# Designing a minibinder against alkylmercury lyase

A cysteine in a loop is the landmark of this site on alkylmercury lyase from Streptomyces. In the starting design, a 75-residue minibinder, side chains gathered around that cysteine and one formed a hydrogen bond to its backbone.

Target sequence: MNQPETTTRITVLTVPGCPNAPLVRVRIATALAGRTVPVDRVEVPDEEEAVRRGMNGSPAVLVNGTDPFAEPGVRPSLSCRLYRHADGTTDGAPTVADLRRALAASGPAGTPGEG

Starting binder: GSNLSPAEEAFINERIEFDAKVMAKAFRKAKKEKGVTDPKAFAEEKMKKYGNGIFGYYSEKQRKRMMELFEKKLQ

The binder's first helix ran past the cysteine, the target's Cys80, reaching from Thr90 at one end of the site to Asp46 at the other. Its second helix faced the target's Glu47, and the loop after that helix added further contacts. Each variant was made from the best design so far and compared with it. All structures and changes in binding described here were predicted by computation, and none was checked by measurement.

1. K29L replaced a lysine in the binder's first helix that lay against the target's Asp46 and formed a salt bridge with it. The mutation appeared to impair predicted binding, and Lys29 stayed. Leucine still touched Asp46, and the binder's Asn52 gained a contact with the target's Val74, but the salt bridge was gone. A hydrocarbon side chain was probably a poorer neighbor for the carboxylate than a positive charge.

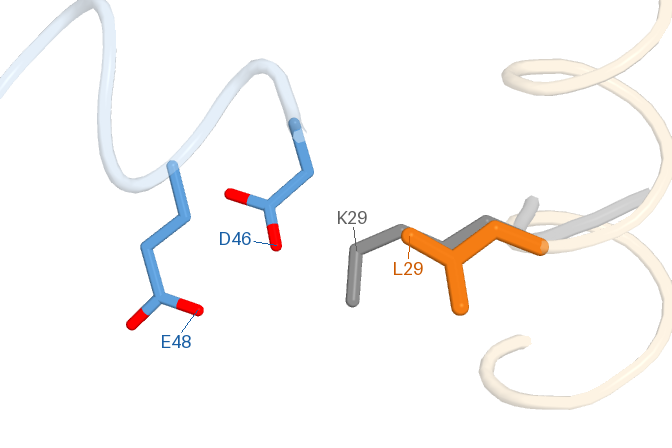
K29L beside the target's Asp46 and Glu48, with the old side chain in gray, the new one in orange and target residues in blue. These views use one predicted model apiece and draw its polar contacts as dashes; the text goes by what most predictions agree on, which may be fewer bonds.

2. F18V changed a first-helix phenylalanine that nestled against the target's Val15, Gly17, Cys18, Pro19 and Cys80. By the model's reckoning, the variant was a far weaker binder, and it was dropped. It could not be placed reliably on the target, so its contacts were unknown. Valine, short and branched, presumably could not reproduce the fit of a flat ring spanning two target loops.

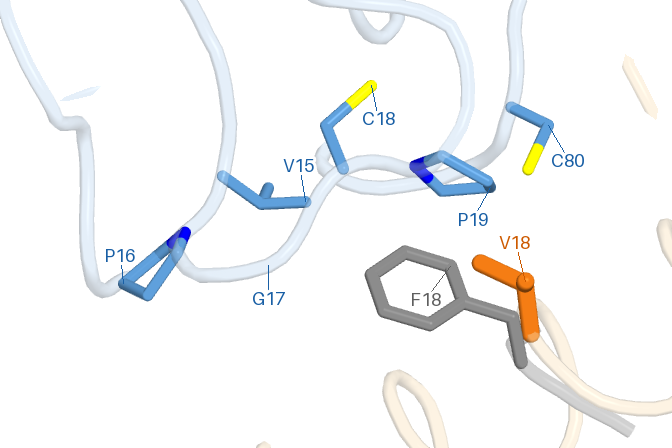
F18V laid onto the earlier design's pose, with the target's Val15 through Pro19 and Cys80.

3. A7S added a hydroxyl near the start of the first helix, where alanine had made no consistent contact with the target. The prediction was favorable, and this became the best design so far. Ser7 rested against the target's Thr89 and hydrogen-bonded to the backbone of Thr90, while the binder's Phe11 and Ile12 picked up contacts with the target's Thr90 and Leu82, respectively. A small polar group may have been enough to fasten this end of the helix.

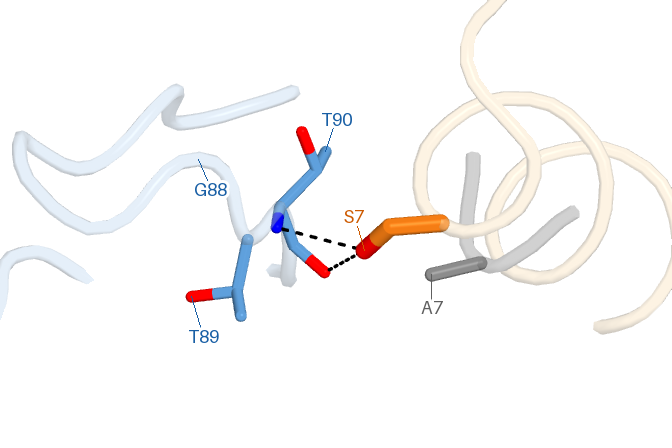
A7S next to the target's Gly88, Thr89 and Thr90.

4. D19Q put a longer, neutral side chain in place of a first-helix aspartate that touched the target's Cys80 and hydrogen-bonded to its backbone. The variant was predicted to be a much worse binder, so Asp19 remained. No dependable bound arrangement emerged. The extra length may have been hard to accommodate in this particular design, but there were no contacts to confirm that.

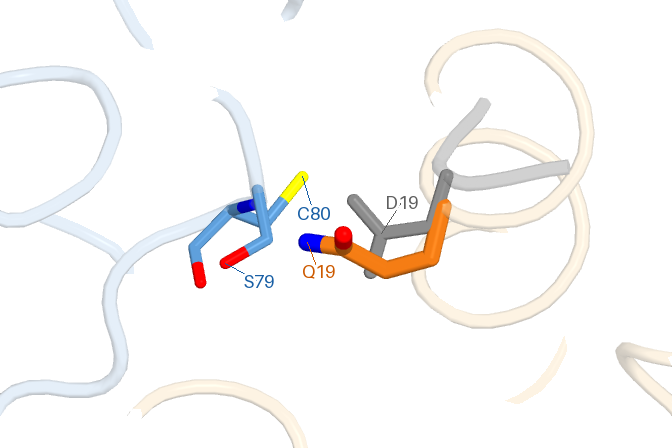
D19Q superimposed on the earlier design's pose, beside the target's Ser79 and Cys80.

5. S7E swapped the binder's new serine, which touched the target's Thr89 and bonded to the Thr90 backbone, for glutamate. What it produced was weaker predicted binding, and serine was kept. Glu7 only grazed the target's Gly88 and Thr89, and the hydrogen bond disappeared. The side chain was probably too long for so near a partner, and a carboxylate cannot donate a hydrogen bond as a hydroxyl can.

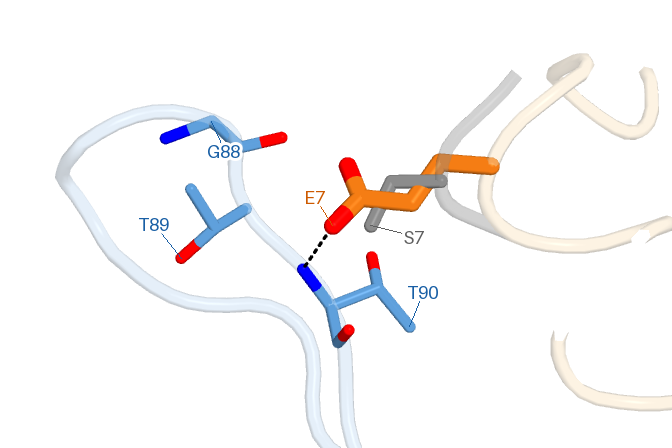
S7E with the target's Gly88, Thr89 and Thr90.

6. F18Y added a hydroxyl to the binder ring that lay against the target's Val15, Gly17 through Pro19, and Cys80. This appeared to impair modelled binding severely, and Phe18 stayed. The model found no convincing way to dock the variant. Since tyrosine keeps the ring, aromatic character alone seemed insufficient: the hydroxyl may have lacked room, or been buried without a partner.

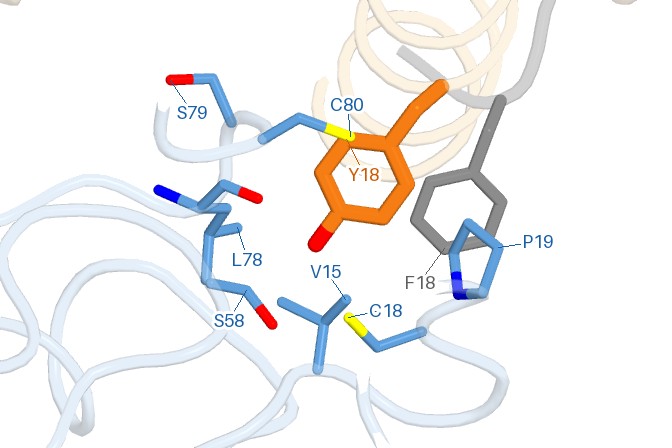
F18Y laid onto the earlier design's pose, among target residues including Val15, Cys18, Pro19, Ser58 and Cys80.

7. I54F enlarged an isoleucine in the binder's loop that leaned on the target's Cys80 and Leu82. The model judged the variant a weaker binder, and it was set aside. Phe54 kept those contacts and also reached the target's Arg81. However, the binder's Phe11 lost touch with Arg81, and its Ser7 and Asn52 lost their hydrogen bonds to the target backbone at Thr90 and Gly73. The larger ring probably made room for itself by shifting the rest of the interface.

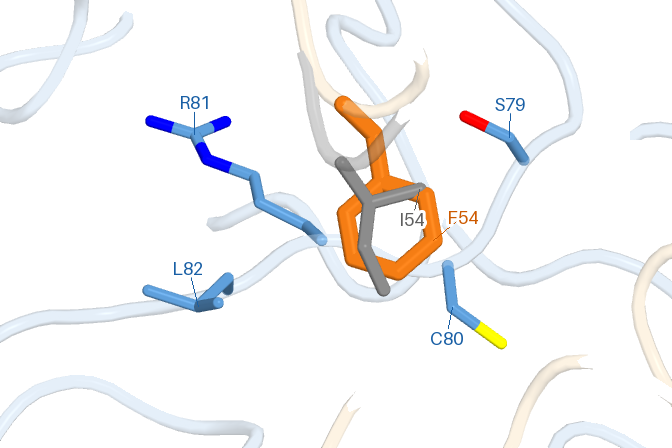
I54F against the target's Ser79, Cys80, Arg81 and Leu82.

8. S7F placed a large hydrophobic ring where the binder's serine met the target's Thr89 and hydrogen-bonded to Thr90. The computed effect on binding was unfavorable, and Ser7 was retained. Phe7 lay against both threonines, and the binder's Lys49 gained a contact with the target's Arg75, but the backbone hydrogen bond was lost. Added surface contact apparently did not repay the loss of a well-placed polar interaction.

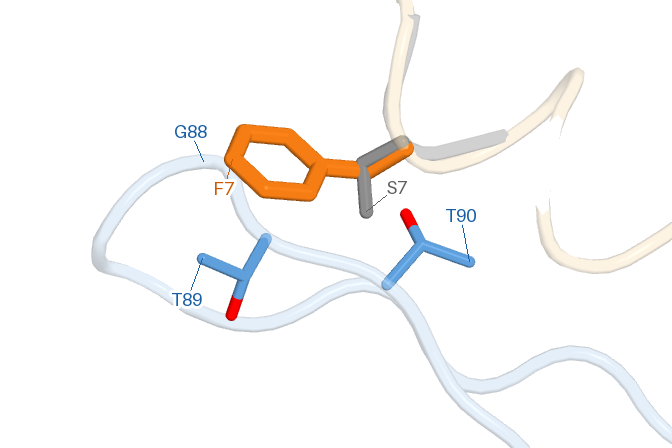
S7F alongside the target's Gly88, Thr89 and Thr90.

9. E8H replaced a first-helix glutamate that formed a salt bridge with the target's Arg84 and touched Thr90. The prediction marked it as probably a worse binder, and Glu8 stayed. Histidine still met Thr90 but made no salt bridge. The binder also lost Ser7's hydrogen bond and Ile12's contact with the target's Leu82, suggesting that the charge pair helped hold neighboring residues in position.

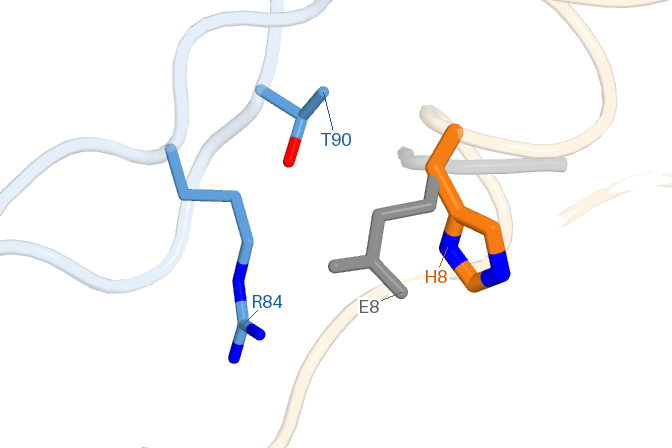
E8H near the target's Arg84 and Thr90.

10. F11Q exchanged a first-helix phenylalanine for a polar amide, at a spot bordered by the target's Arg81, Leu82, Thr90, Asp91 and Gly92. The result was far weaker predicted binding, and the mutation was discarded. The variant's position on the target was too uncertain to read contacts from. The ring had likely served as an anchor, covering a broad patch that flexible, polar glutamine could not.

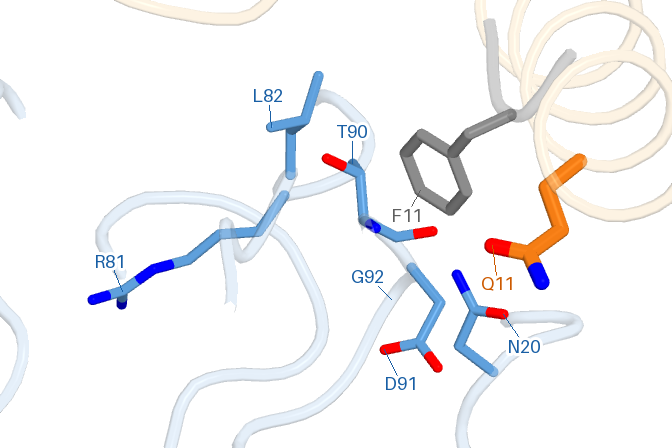
F11Q overlaid on the earlier design's pose, with the target's Asn20, Arg81, Leu82 and Thr90 through Gly92.

11. F18M offered a flexible hydrophobic chain in place of the binder ring lying between the target's Cys80 and its Val15 to Pro19 loop. The change appeared to damage predicted binding badly, so phenylalanine remained. No trustworthy complex was obtained. Methionine preserves hydrophobicity and much of the bulk, which suggested that the ring's rigid, flat shape mattered too.

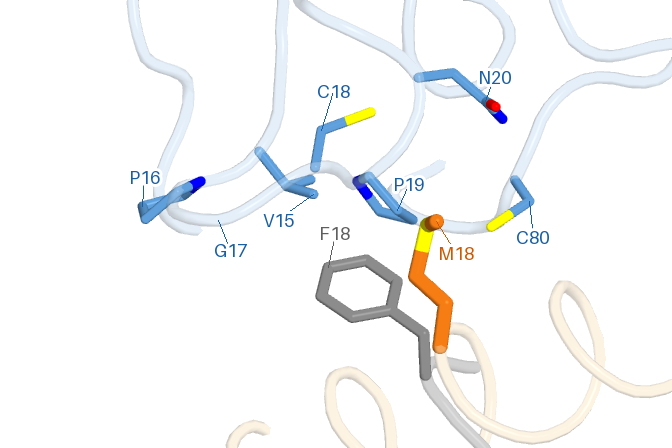
F18M laid onto the earlier design's pose, with the target's Val15 through Asn20 and Cys80.

12. F18Q put an amide at the same binder position, removing the ring that met the target's Val15, Gly17, Cys18, Pro19 and Cys80. In the model's estimation this was a far weaker binder, and it was not carried forward. Again the bound arrangement was unresolved. With valine, tyrosine and methionine faring similarly, the simplest reading was that this patch needed phenylalanine's size, shape and nonpolar character together.

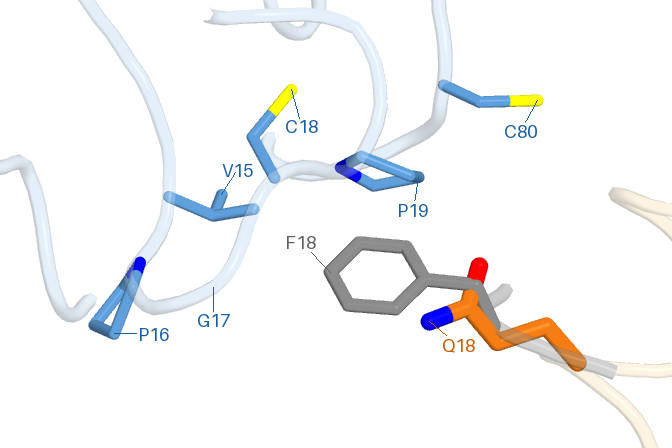
F18Q with the target's Val15 through Pro19 and Cys80.

13. Y57L shortened a tyrosine in the binder's loop that rested on the target's Leu82 and Arg84 and hydrogen-bonded to the arginine. The predicted effect was favorable, making A7S/Y57L the best design so far. Leu57 only brushed those two residues, while the binder's Lys49 gained a contact with the target's Arg75. The local contacts did not explain the improvement, though a somewhat smaller side chain may have let the binder settle better elsewhere.

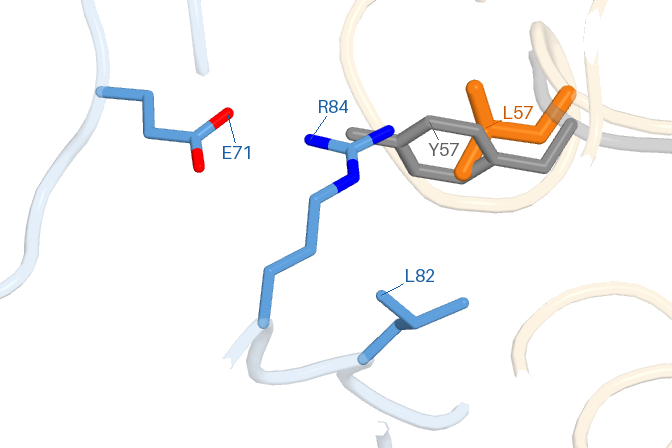
Y57L near the target's Glu71, Leu82 and Arg84.

14. D19Q came up again, now in the A7S/Y57L design, where the binder's aspartate touched the target's Ser79 and Cys80 and bonded to the Cys80 backbone. It was predicted to be a roughly neutral change, and Asp19 was kept. Glutamine preserved those interactions, although the binder's Arg15 lost contact with Cys80. The same mutation had been very costly in variant 4, so tolerance here seemed to depend on the surrounding design. The contacts did not reveal why.

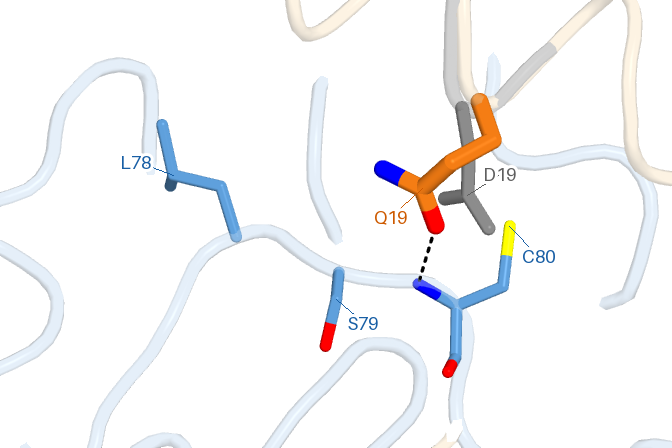
D19Q beside the target's Leu78, Ser79 and Cys80.

15. I12M replaced a branched first-helix residue that touched the target's Leu82 with a longer, unbranched one. What followed was much weaker computed binding, and Ile12 stayed. The model could not settle on a placement for the variant. Isoleucine's modest contact did not account for so large an effect; its compact shape may have supported the binder's own packing as well.

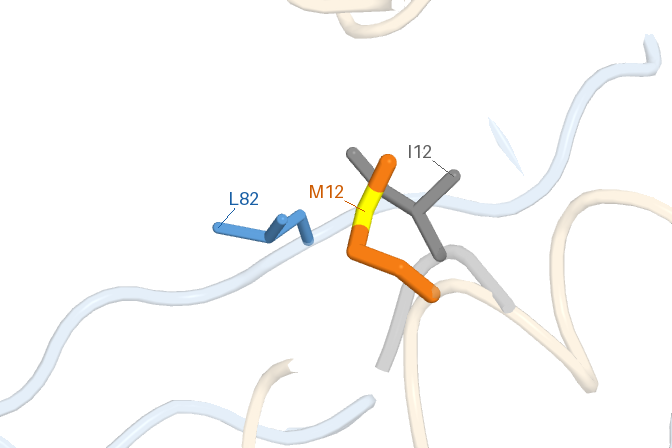
I12M superimposed on the earlier design's pose, next to the target's Leu82.

16. L57A trimmed the binder's loop leucine, in light contact with the target's Leu82 and Arg84, to a methyl group. This appeared to impair predicted binding, and leucine was retained. Ala57 just skimmed Leu82. The binder's Ile54 gained a contact with that same target residue, but Lys49 lost its contact with the target's Arg75. Since leucine outranked both tyrosine and alanine, an intermediate size probably suited the position.

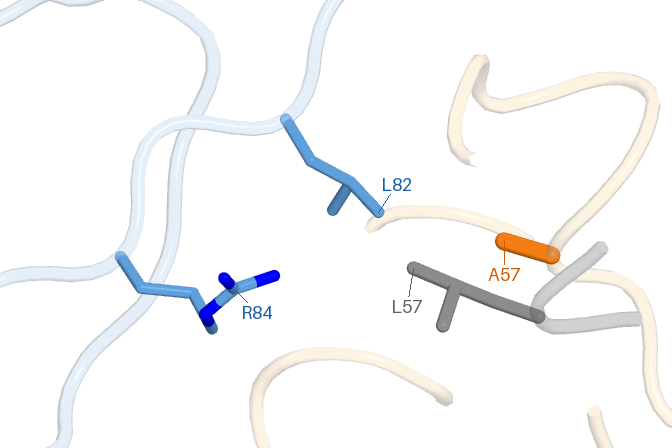
L57A with the target's Leu82 and Arg84.

17. R15H changed a first-helix arginine that lay against the target's Pro19 and Cys80 and hydrogen-bonded to Asn20. By the model's reckoning the variant was a stronger binder, and the mutation was kept. His15 gave up Pro19 but maintained the Asn20 bond and the Cys80 contact, and the binder's Phe11 now reached Cys80 too. The compact ring may have supplied the same polar link while leaving more room for its neighbor.

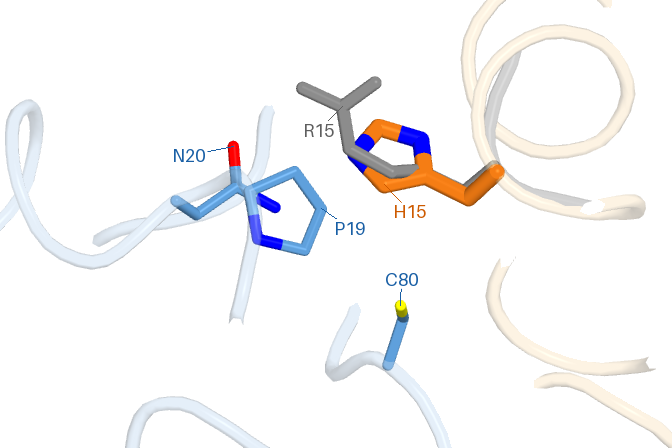
R15H among the target's Pro19, Asn20 and Cys80.

The best design overall was A7S/R15H/Y57L. It ranked far above the starting design in the predictions, and its interface was modelled with confidence.

Final binder: GSNLSPSEEAFINEHIEFDAKVMAKAFRKAKKEKGVTDPKAFAEEKMKKYGNGIFGLYSEKQRKRMMELFEKKLQ

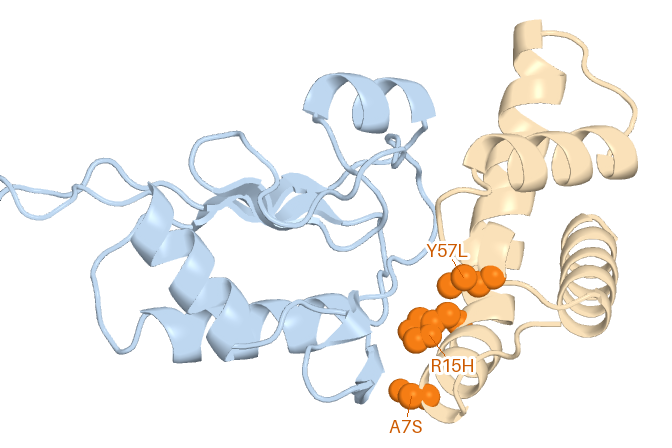
The whole final complex, with the target in pale blue, the binder in pale orange and the side chains that differ from the start as orange spheres.

Against this target, the predictions favored a helix carrying two phenylalanine anchors. The binder's Phe18 sat between the target's Cys80 and its Val15 to Pro19 loop, while Phe11 covered the target's Cys80 to Leu82, Asp91 and Gly92. Every replacement tried at either anchor was very costly, as was methionine in place of the binder's Ile12.

Around those anchors, the predictions preferred polar side chains matched to their partners: serine at binder position 7 for the target's Thr90 backbone, glutamate at 8 for Arg84, histidine at 15 for Asn20, and lysine at 29 beside Asp46, although that last pair showed no salt bridge in the final model. Aspartate at 19 was the safer partner for the Cys80 backbone, with glutamine tolerated in only one of two settings. The binder's Lys46, Lys49 and Tyr50 engaged the target's Glu47, but were never varied.

In the binder's loop, the predictions favored medium-sized aliphatic residues, isoleucine at 54 and leucine at 57. They argued against aromatic bulk at those positions or at 7, against shrinking 57 to alanine, and against giving up the charges that faced the target's Arg84 and Asp46.